Biochemist: The target is 30S ribosomal protein S8 from an unclassified Candidatus Micrarchaeota archaeon.

Target sequence: MDTLADTMNSLKVAEAKGKSTVRVKVVSKLVKGVLDLLKENNYLNSVETDTAARHPEIVVELAGRITDCGVIKPRYAVKAASIEDYEHRVLPAQGVGLIILSTPKGLMTNVQAKKDNQGGRLLAYVY

Starting minibinder: GYSEEELKELIDKYYKELEKKLKEKGNERMLARARYTVEEGMKHKAYAWPLRNLKRWLKEVDQ

The two are predicted to dock like this:
């Protein structure tokens, strides 16, 4: 079971159907971190953990800004210099979309990773 | 291939067709999504992407 893949697919499907919210029922630090990055980069309107239920859920408010998103498999380890090669393979155009990487400094976008000259493992894309 | 001006014209054509159908269906969320995609494409001079999505959404809107 790949919880991040399930989460990204839920976002993709909900955006395509025009829904305003998605409830993520299997919560992890990785999933929350990815969702927080999407919110910080204006792909989502809000990301809030709902602790009212016995098991926490993440409530995501969609912005209508996701055309496609998903996980990148396998999680290729890439040098900072190679990030642009993957941008060209995964994202629809220069400057459009994001790749999310796992790095020794934490999760970051391809934009921040290039700025920091930091390699990492590819996790997900959005555009 | 198409020139930049030809791509912009195709985007405008497909967007107007999609906009009409979405307004008839009252689907304001998809209308906002389509508008955002066109605006981002124009901002980045990334014309193939919005054009591809507009064509796909036109196909889907009648389903």
């Amino acid at each position: 079971m790949d919880t991040l893949a399930d989460t990204m697919n839920s976002l993709k499907v909900a955006e395509a159907k025009g829904k305003s919210t998605v409830r993520v029922k299997v919560v992890s630090k990785l999933v929350k971190g990815v969702l927080d990055l999407l919110k910080e980069n204006n792909y989502l309107n809000s990301v809030e953990t709902d602790t009212a239920a016995r098991h926490p859920e993440i409530v995501v408010e969609l912005a209508g800004r996701i055309t496609d998103c998903g996980v990148i498999k396998p999680r290729y380890a890439v040098k900072a210099a190679s990030i642009e090669d993957y941008e060209h393979r995964v994202l629809p155009a220069q400057g459009v979309g994001l790749i999310i990487l796992s790095t020794p400094k934490g999760l970051m976008t391809n934009v921040q990773a290039k700025k920091d000259n930091q390699g990492g493992r590819l996790l997900a894309y959005v555009y | 291939g198409y020139s930049e001006e030809e791509l912009k014209e195709l985007i405008d054509k497909y967007y107007k067709e999609l906009e009409k159908k979405l307004k008839e269906k009252g689907n304001e969320r998809m209308l906002a999504r389509a508008r955002y995609t066109v605006e981002e494409g124009m901002k980045h001079k990334a014309y193939a992407w919005p054009l591809r999505n507009l064509k796909r959404w036109l196909k889907e809107v009648d389903q």

Structural biologist: All structures and binding changes here are computed predictions, not measurements.

Biochemist: Is R29I+W49V in the binder bad news for binding?

Structural biologist: Yes, predicted binding suffers. Helix 2 loses a charge and helix 3 an aromatic ring, but neither design docks convincingly, so contacts can't explain it.

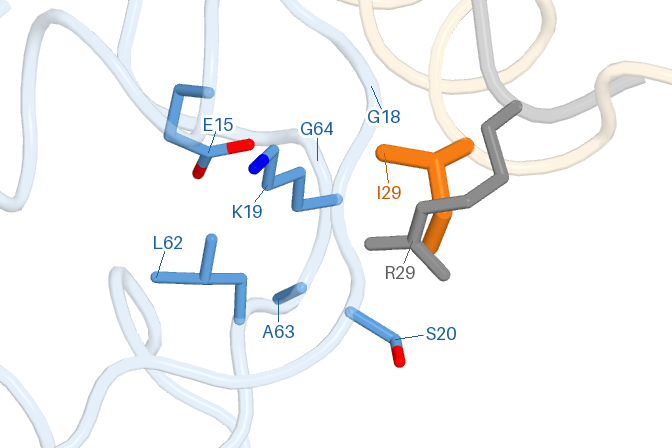
R29I near target G18, K19 and S20, with the old side chain gray, the new one orange and target residues blue. Here and below, any dashes link polar atoms that lie close in one sampled model; the description keeps to bonds found in a majority of the models.

Biochemist: Briefly, how does R33Q+R52Y change binding?

Structural biologist: It erodes predicted binding. Helices 2 and 3 each give up an arginine, and the binder's placement remains uncertain.

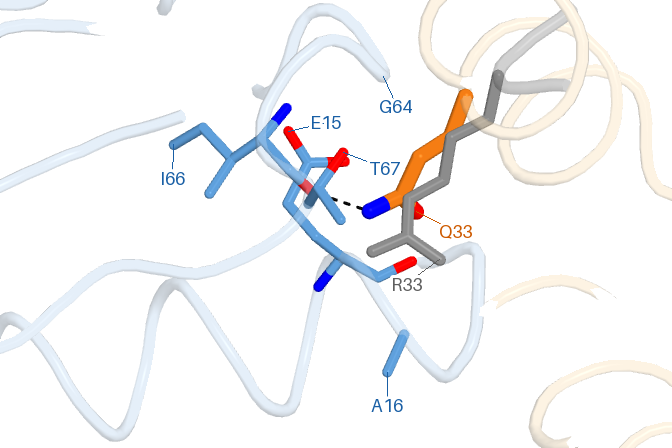
R33Q near target E15, I66 and T67.

Biochemist: With R33Y+H44D, is binding tightened or loosened?

Structural biologist: Loosened, the model suggests. Both edits make helix 2 less positive, but there is no reliable interface to interpret.

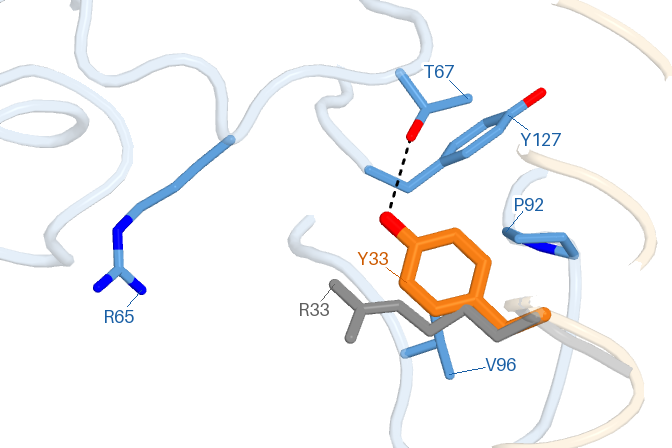
R33Y near target R65, T67 and P92, with the old binder laid onto the new pose.

Biochemist: Would Y36R+A46E make a stronger or weaker binder?

Structural biologist: Weaker, by prediction. Adding charges to helix 2 and the following loop leaves docking unresolved. The starting design remains the parent sequence.

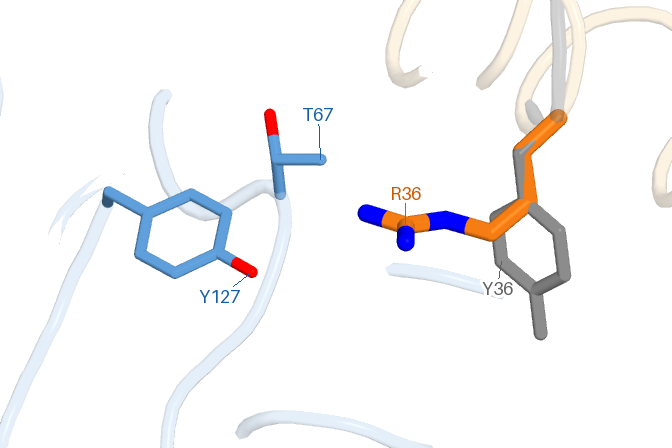
Y36R near target T67 and Y127, with the old binder laid onto the new pose.

Biochemist: Is N53V bad news?

Structural biologist: No, predicted binding rises sharply. The binder now adopts a well-defined pose, with V53 in helix 3 resting against T67 on a target strand. Compact, nonpolar valine probably suits threonine's methyl group better than asparagine's amide does. This becomes the parent sequence.

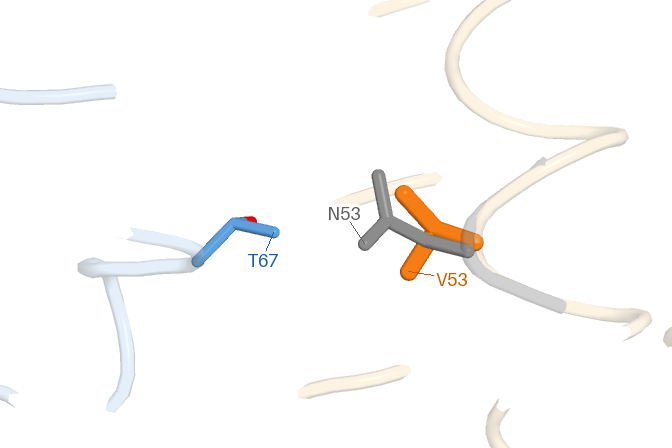
N53V beside target T67.

Biochemist: What does M30N do to binding?

Structural biologist: It badly erodes predicted binding. Binder M30, in helix 2, grazes the target's helical E15 and A16; asparagine grazes those and G18. Such faint contacts hardly explain the drop. We keep methionine.

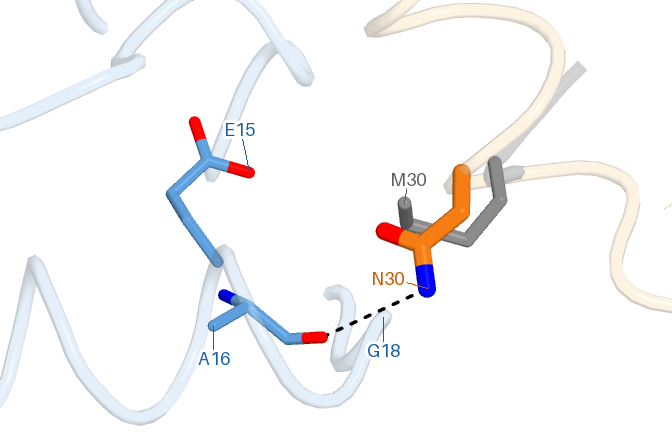
M30N near target E15, A16 and G18.

Biochemist: Does A32I tighten or loosen binding?

Structural biologist: Seemingly neither, in the model. Alanine at this helix 2 position makes no consistent target contact, and the larger isoleucine only brushes target loop residues A63 and G64. The parent sequence stands.

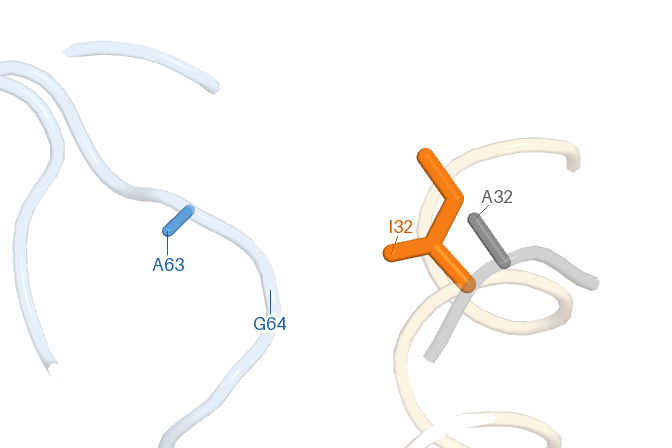
A32I near target A63 and G64.

Biochemist: Would you call E4P+K25Q stronger or weaker?

Structural biologist: Neither; predicted binding is comparable. Both positions lie in helix 1, without lasting target contact before or after. Neither edit is kept.

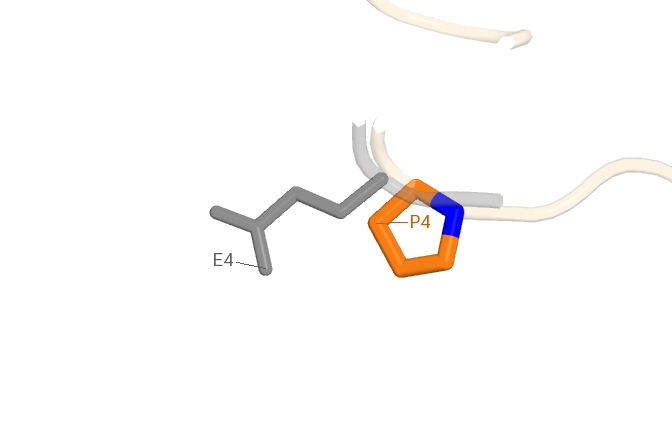
E4P, with no target residue close enough to draw.

Biochemist: Does A46G spell trouble?

Structural biologist: Yes, predicted binding suffers greatly. The binder's loop residue A46 lightly touches target A93 and V96, and with glycine the whole pose becomes uncertain. Extra flexibility may unsettle the link between helices 2 and 3.

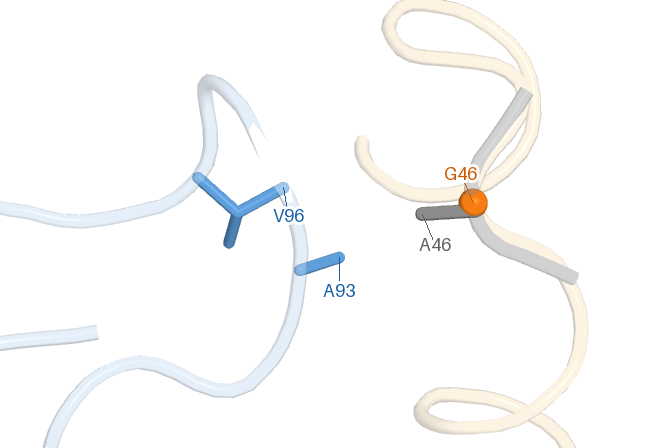
A46G near target A93 and V96.

Biochemist: How does N27R+A32I change things?

Structural biologist: It boosts predicted binding. Binder loop position 27, previously without stable contact, now skims target A16, while I32 again brushes A63 and G64. Elsewhere, binder M30 settles against target A16, and binder T37 hydrogen-bonds to target T67 as W49 packs against it. Since A32I alone is neutral, R27 seems to contribute, perhaps together with I32. Both enter the parent sequence.

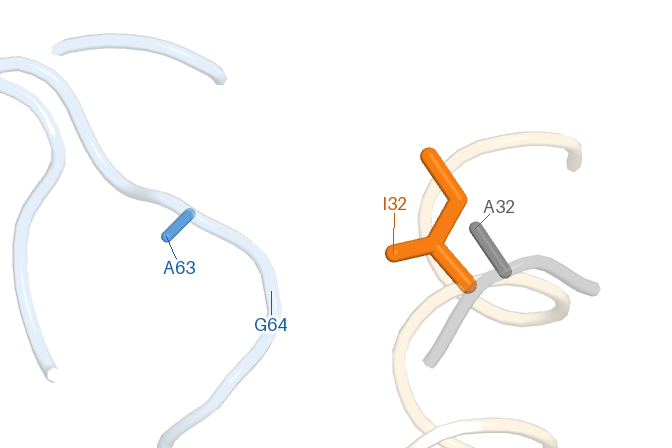
A32I, in the paired variant, near target A63 and G64.

Biochemist: With V53A+R56S, is binding tighter or looser?

Structural biologist: Much looser, by the look of the prediction. In helix 3, V53 leans on target T67 and R56 grazes it; neither shorter replacement holds on, plausibly for lack of reach. Binder R29 and M30 also lose their packing against target K19 and A16, and binder R33 rearranges.

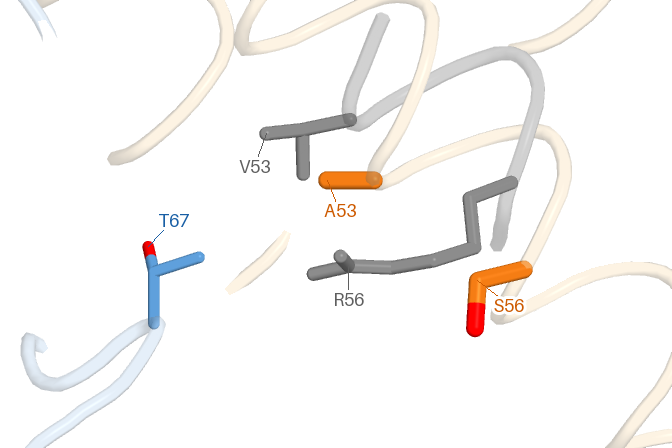
V53A+R56S near target T67.

Biochemist: Is R33K+Y36F a stronger or weaker binder?

Structural biologist: Much weaker, as modelled. Binder R33 lies against target E15 and G64 and hydrogen-bonds to the backbone of I66 and T67. Lysine instead bonds to the E15 and I66 backbone and packs against I66. Binder F36 keeps tyrosine's contact with target R65 and adds Y43, but binder T37 and W49 let go of T67, and M30 of A16. Arginine's broad guanidinium or tyrosine's hydroxyl may matter; this pair can't separate them.

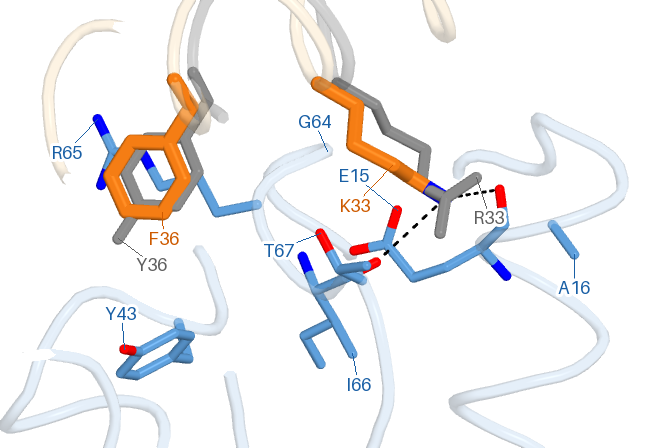
R33K+Y36F near target E15, Y43, R65, I66 and T67.

Biochemist: Is D62N bad news?

Structural biologist: No, the prediction is neutral. Neither residue, at the end of helix 3, engages the target, so that charge appears unimportant. The parent sequence is unchanged.

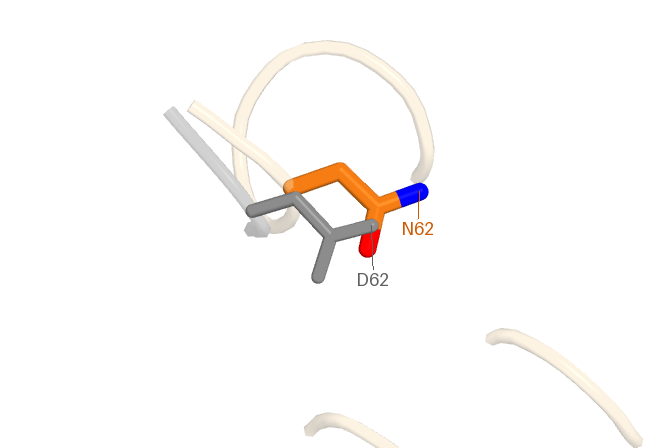
D62N, with no target residue close enough to draw.

Biochemist: What does Y15F+M30N do?

Structural biologist: It boosts predicted binding. Binder N30 trades methionine's packing against target A16 for hydrogen bonds to the backbone of E15 and A16, although binder R33 loses its bond to T67. Binder position 15, in helix 1, stays clear of the target. M30N alone scores far worse on the earlier parent, so its amide may need a setting provided by F15, R27 or I32. Both edits join the parent sequence.

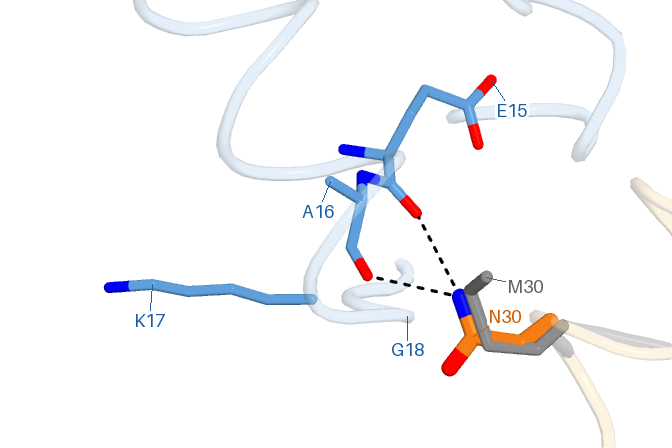
M30N, in the paired variant, near target E15, A16, K17 and G18.

Biochemist: Does R27N+Y36F tighten or loosen binding?

Structural biologist: It loosens it considerably in the model. Neither residue at binder position 27 holds the target here, and F36 rests on target R65 as tyrosine does. Binder N30 loses its bond to the E15 backbone, possibly an indirect effect. Y36F appears in both this losing pair and an earlier one, but never alone.

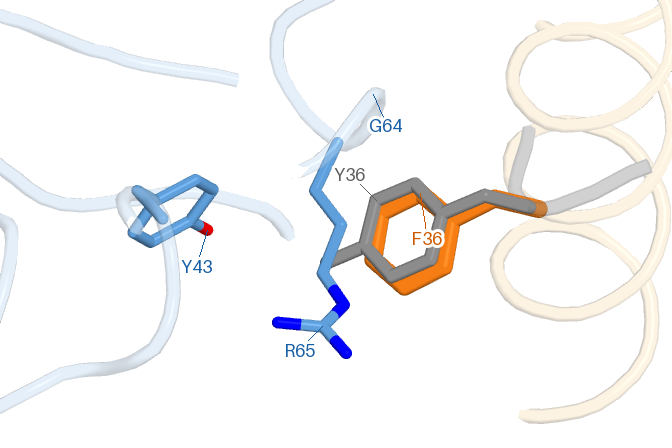
Y36F near target Y43, G64 and R65.

Biochemist: Would R33N+W49Y be stronger or weaker?

Structural biologist: Weaker, the model predicts. Binder N33 keeps the hydrogen bond to the target's I66 backbone and adds bonds to G64 and T67, but gives up arginine's packing against E15 and I66. Binder Y49 retains tryptophan's contacts with target P92, V96 and Y127 while losing T67. Binder R27 and R29 gain bonds to the target backbone too, so extra hydrogen bonds apparently don't offset the smaller side chains' reduced reach.

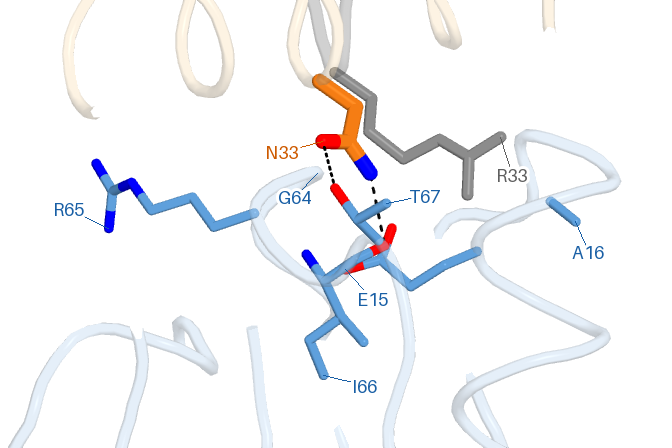
R33N near target E15, G64, R65, I66 and T67.

Biochemist: Is I32V+R33I bad news?

Structural biologist: Yes, predicted binding falls steeply, and no dependable pose remains. Binder I32 only brushes target A63 and G64, so I suspect R33I: isoleucine lacks the length and polar tip that arginine uses between target E15 and I66. The edits aren't separated, though.

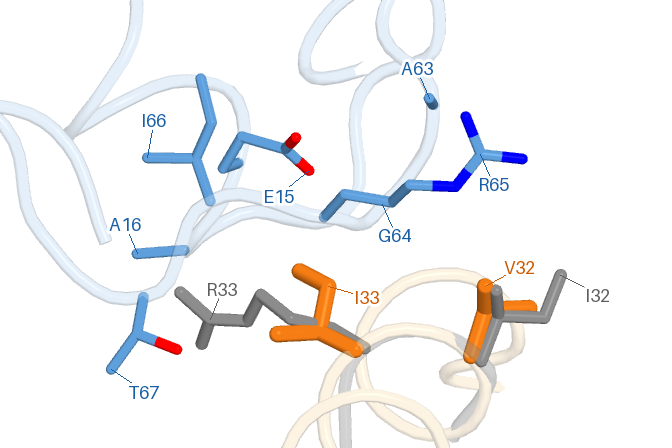
I32V+R33I near target E15, A63, G64 and I66, with the variant laid onto the earlier design's pose.

Biochemist: How does N30A+V53L affect binding?

Structural biologist: It severely erodes predicted binding. Binder A30 has no amide to bond to the target's E15 and A16 backbone. Binder L53 still meets target T67, but its bulk may shift its neighbours: binder T37 loses its bond to T67, and R33 moves against T67, losing E15 and its bond to I66. Either edit could be responsible.

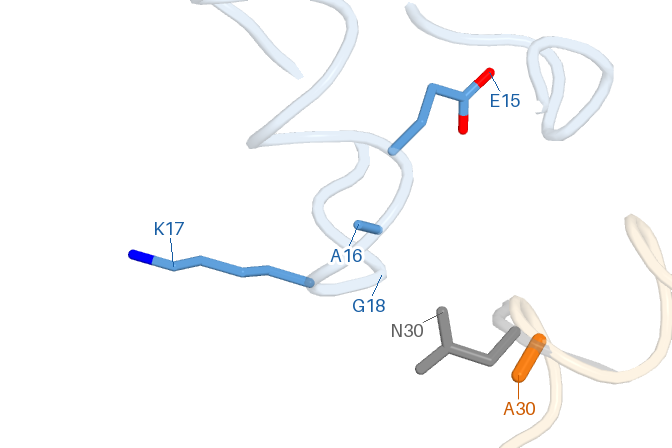
N30A near target E15, A16, K17 and G18.

Biochemist: With R29H+W49L, is binding tightened or loosened?

Structural biologist: Greatly loosened, by prediction, and the docking becomes unreliable. Binder R29 runs along target G18, K19 and S20, hydrogen-bonding to the backbone of K19 and L62, while W49 covers target T67, P92, V96 and Y127. Histidine probably lacks the reach, leucine the broad ring, or both.

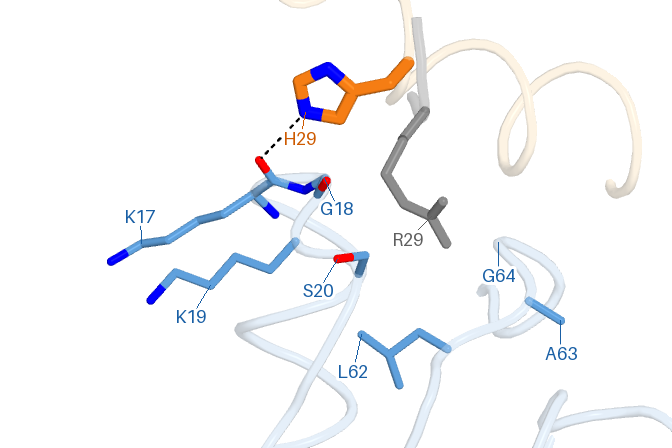
R29H near target G18, K19, S20 and L62.

Biochemist: Which design is best overall?

Structural biologist: The one carrying Y15F+N27R+M30N+A32I+N53V, with a confidently modelled interface and far better predicted binding than the start.

Final sequence: GYSEEELKELIDKYFKELEKKLKEKGRERNLIRARYTVEEGMKHKAYAWPLRVLKRWLKEVDQ

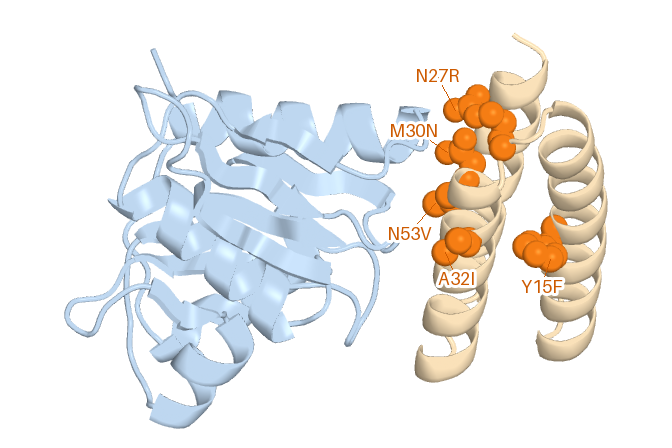
The final complex, with the target pale blue, the binder pale orange and side chains that differ from the start as orange spheres.

Biochemist: What does this target want from a binder?

Structural biologist: The predictions favor polar side chains on helix 2 that reach exposed target backbone: long arginines at 29, for K19 and L62, and at 33, for I66. In this background, they also favor asparagine at 30, for E15 and A16. Binder Y36 rests on target R65, and H44 lies against target G95 and V96, bonding to G95's backbone.

Around target T67, they favor compact, nonpolar V53, the clearest single gain, alongside hydrogen-bonding T37 and aromatic W57 and W49, the latter extending to target P92, V96 and Y127.

They disfavor glycine at binder position 46 and, judging from paired edits, replacing R27, R29, R33, Y36 or W49, or resizing V53. The edits at 4, 25 and 62 make little predicted difference, while position 30 shows that an edit's value can depend on the rest of the sequence.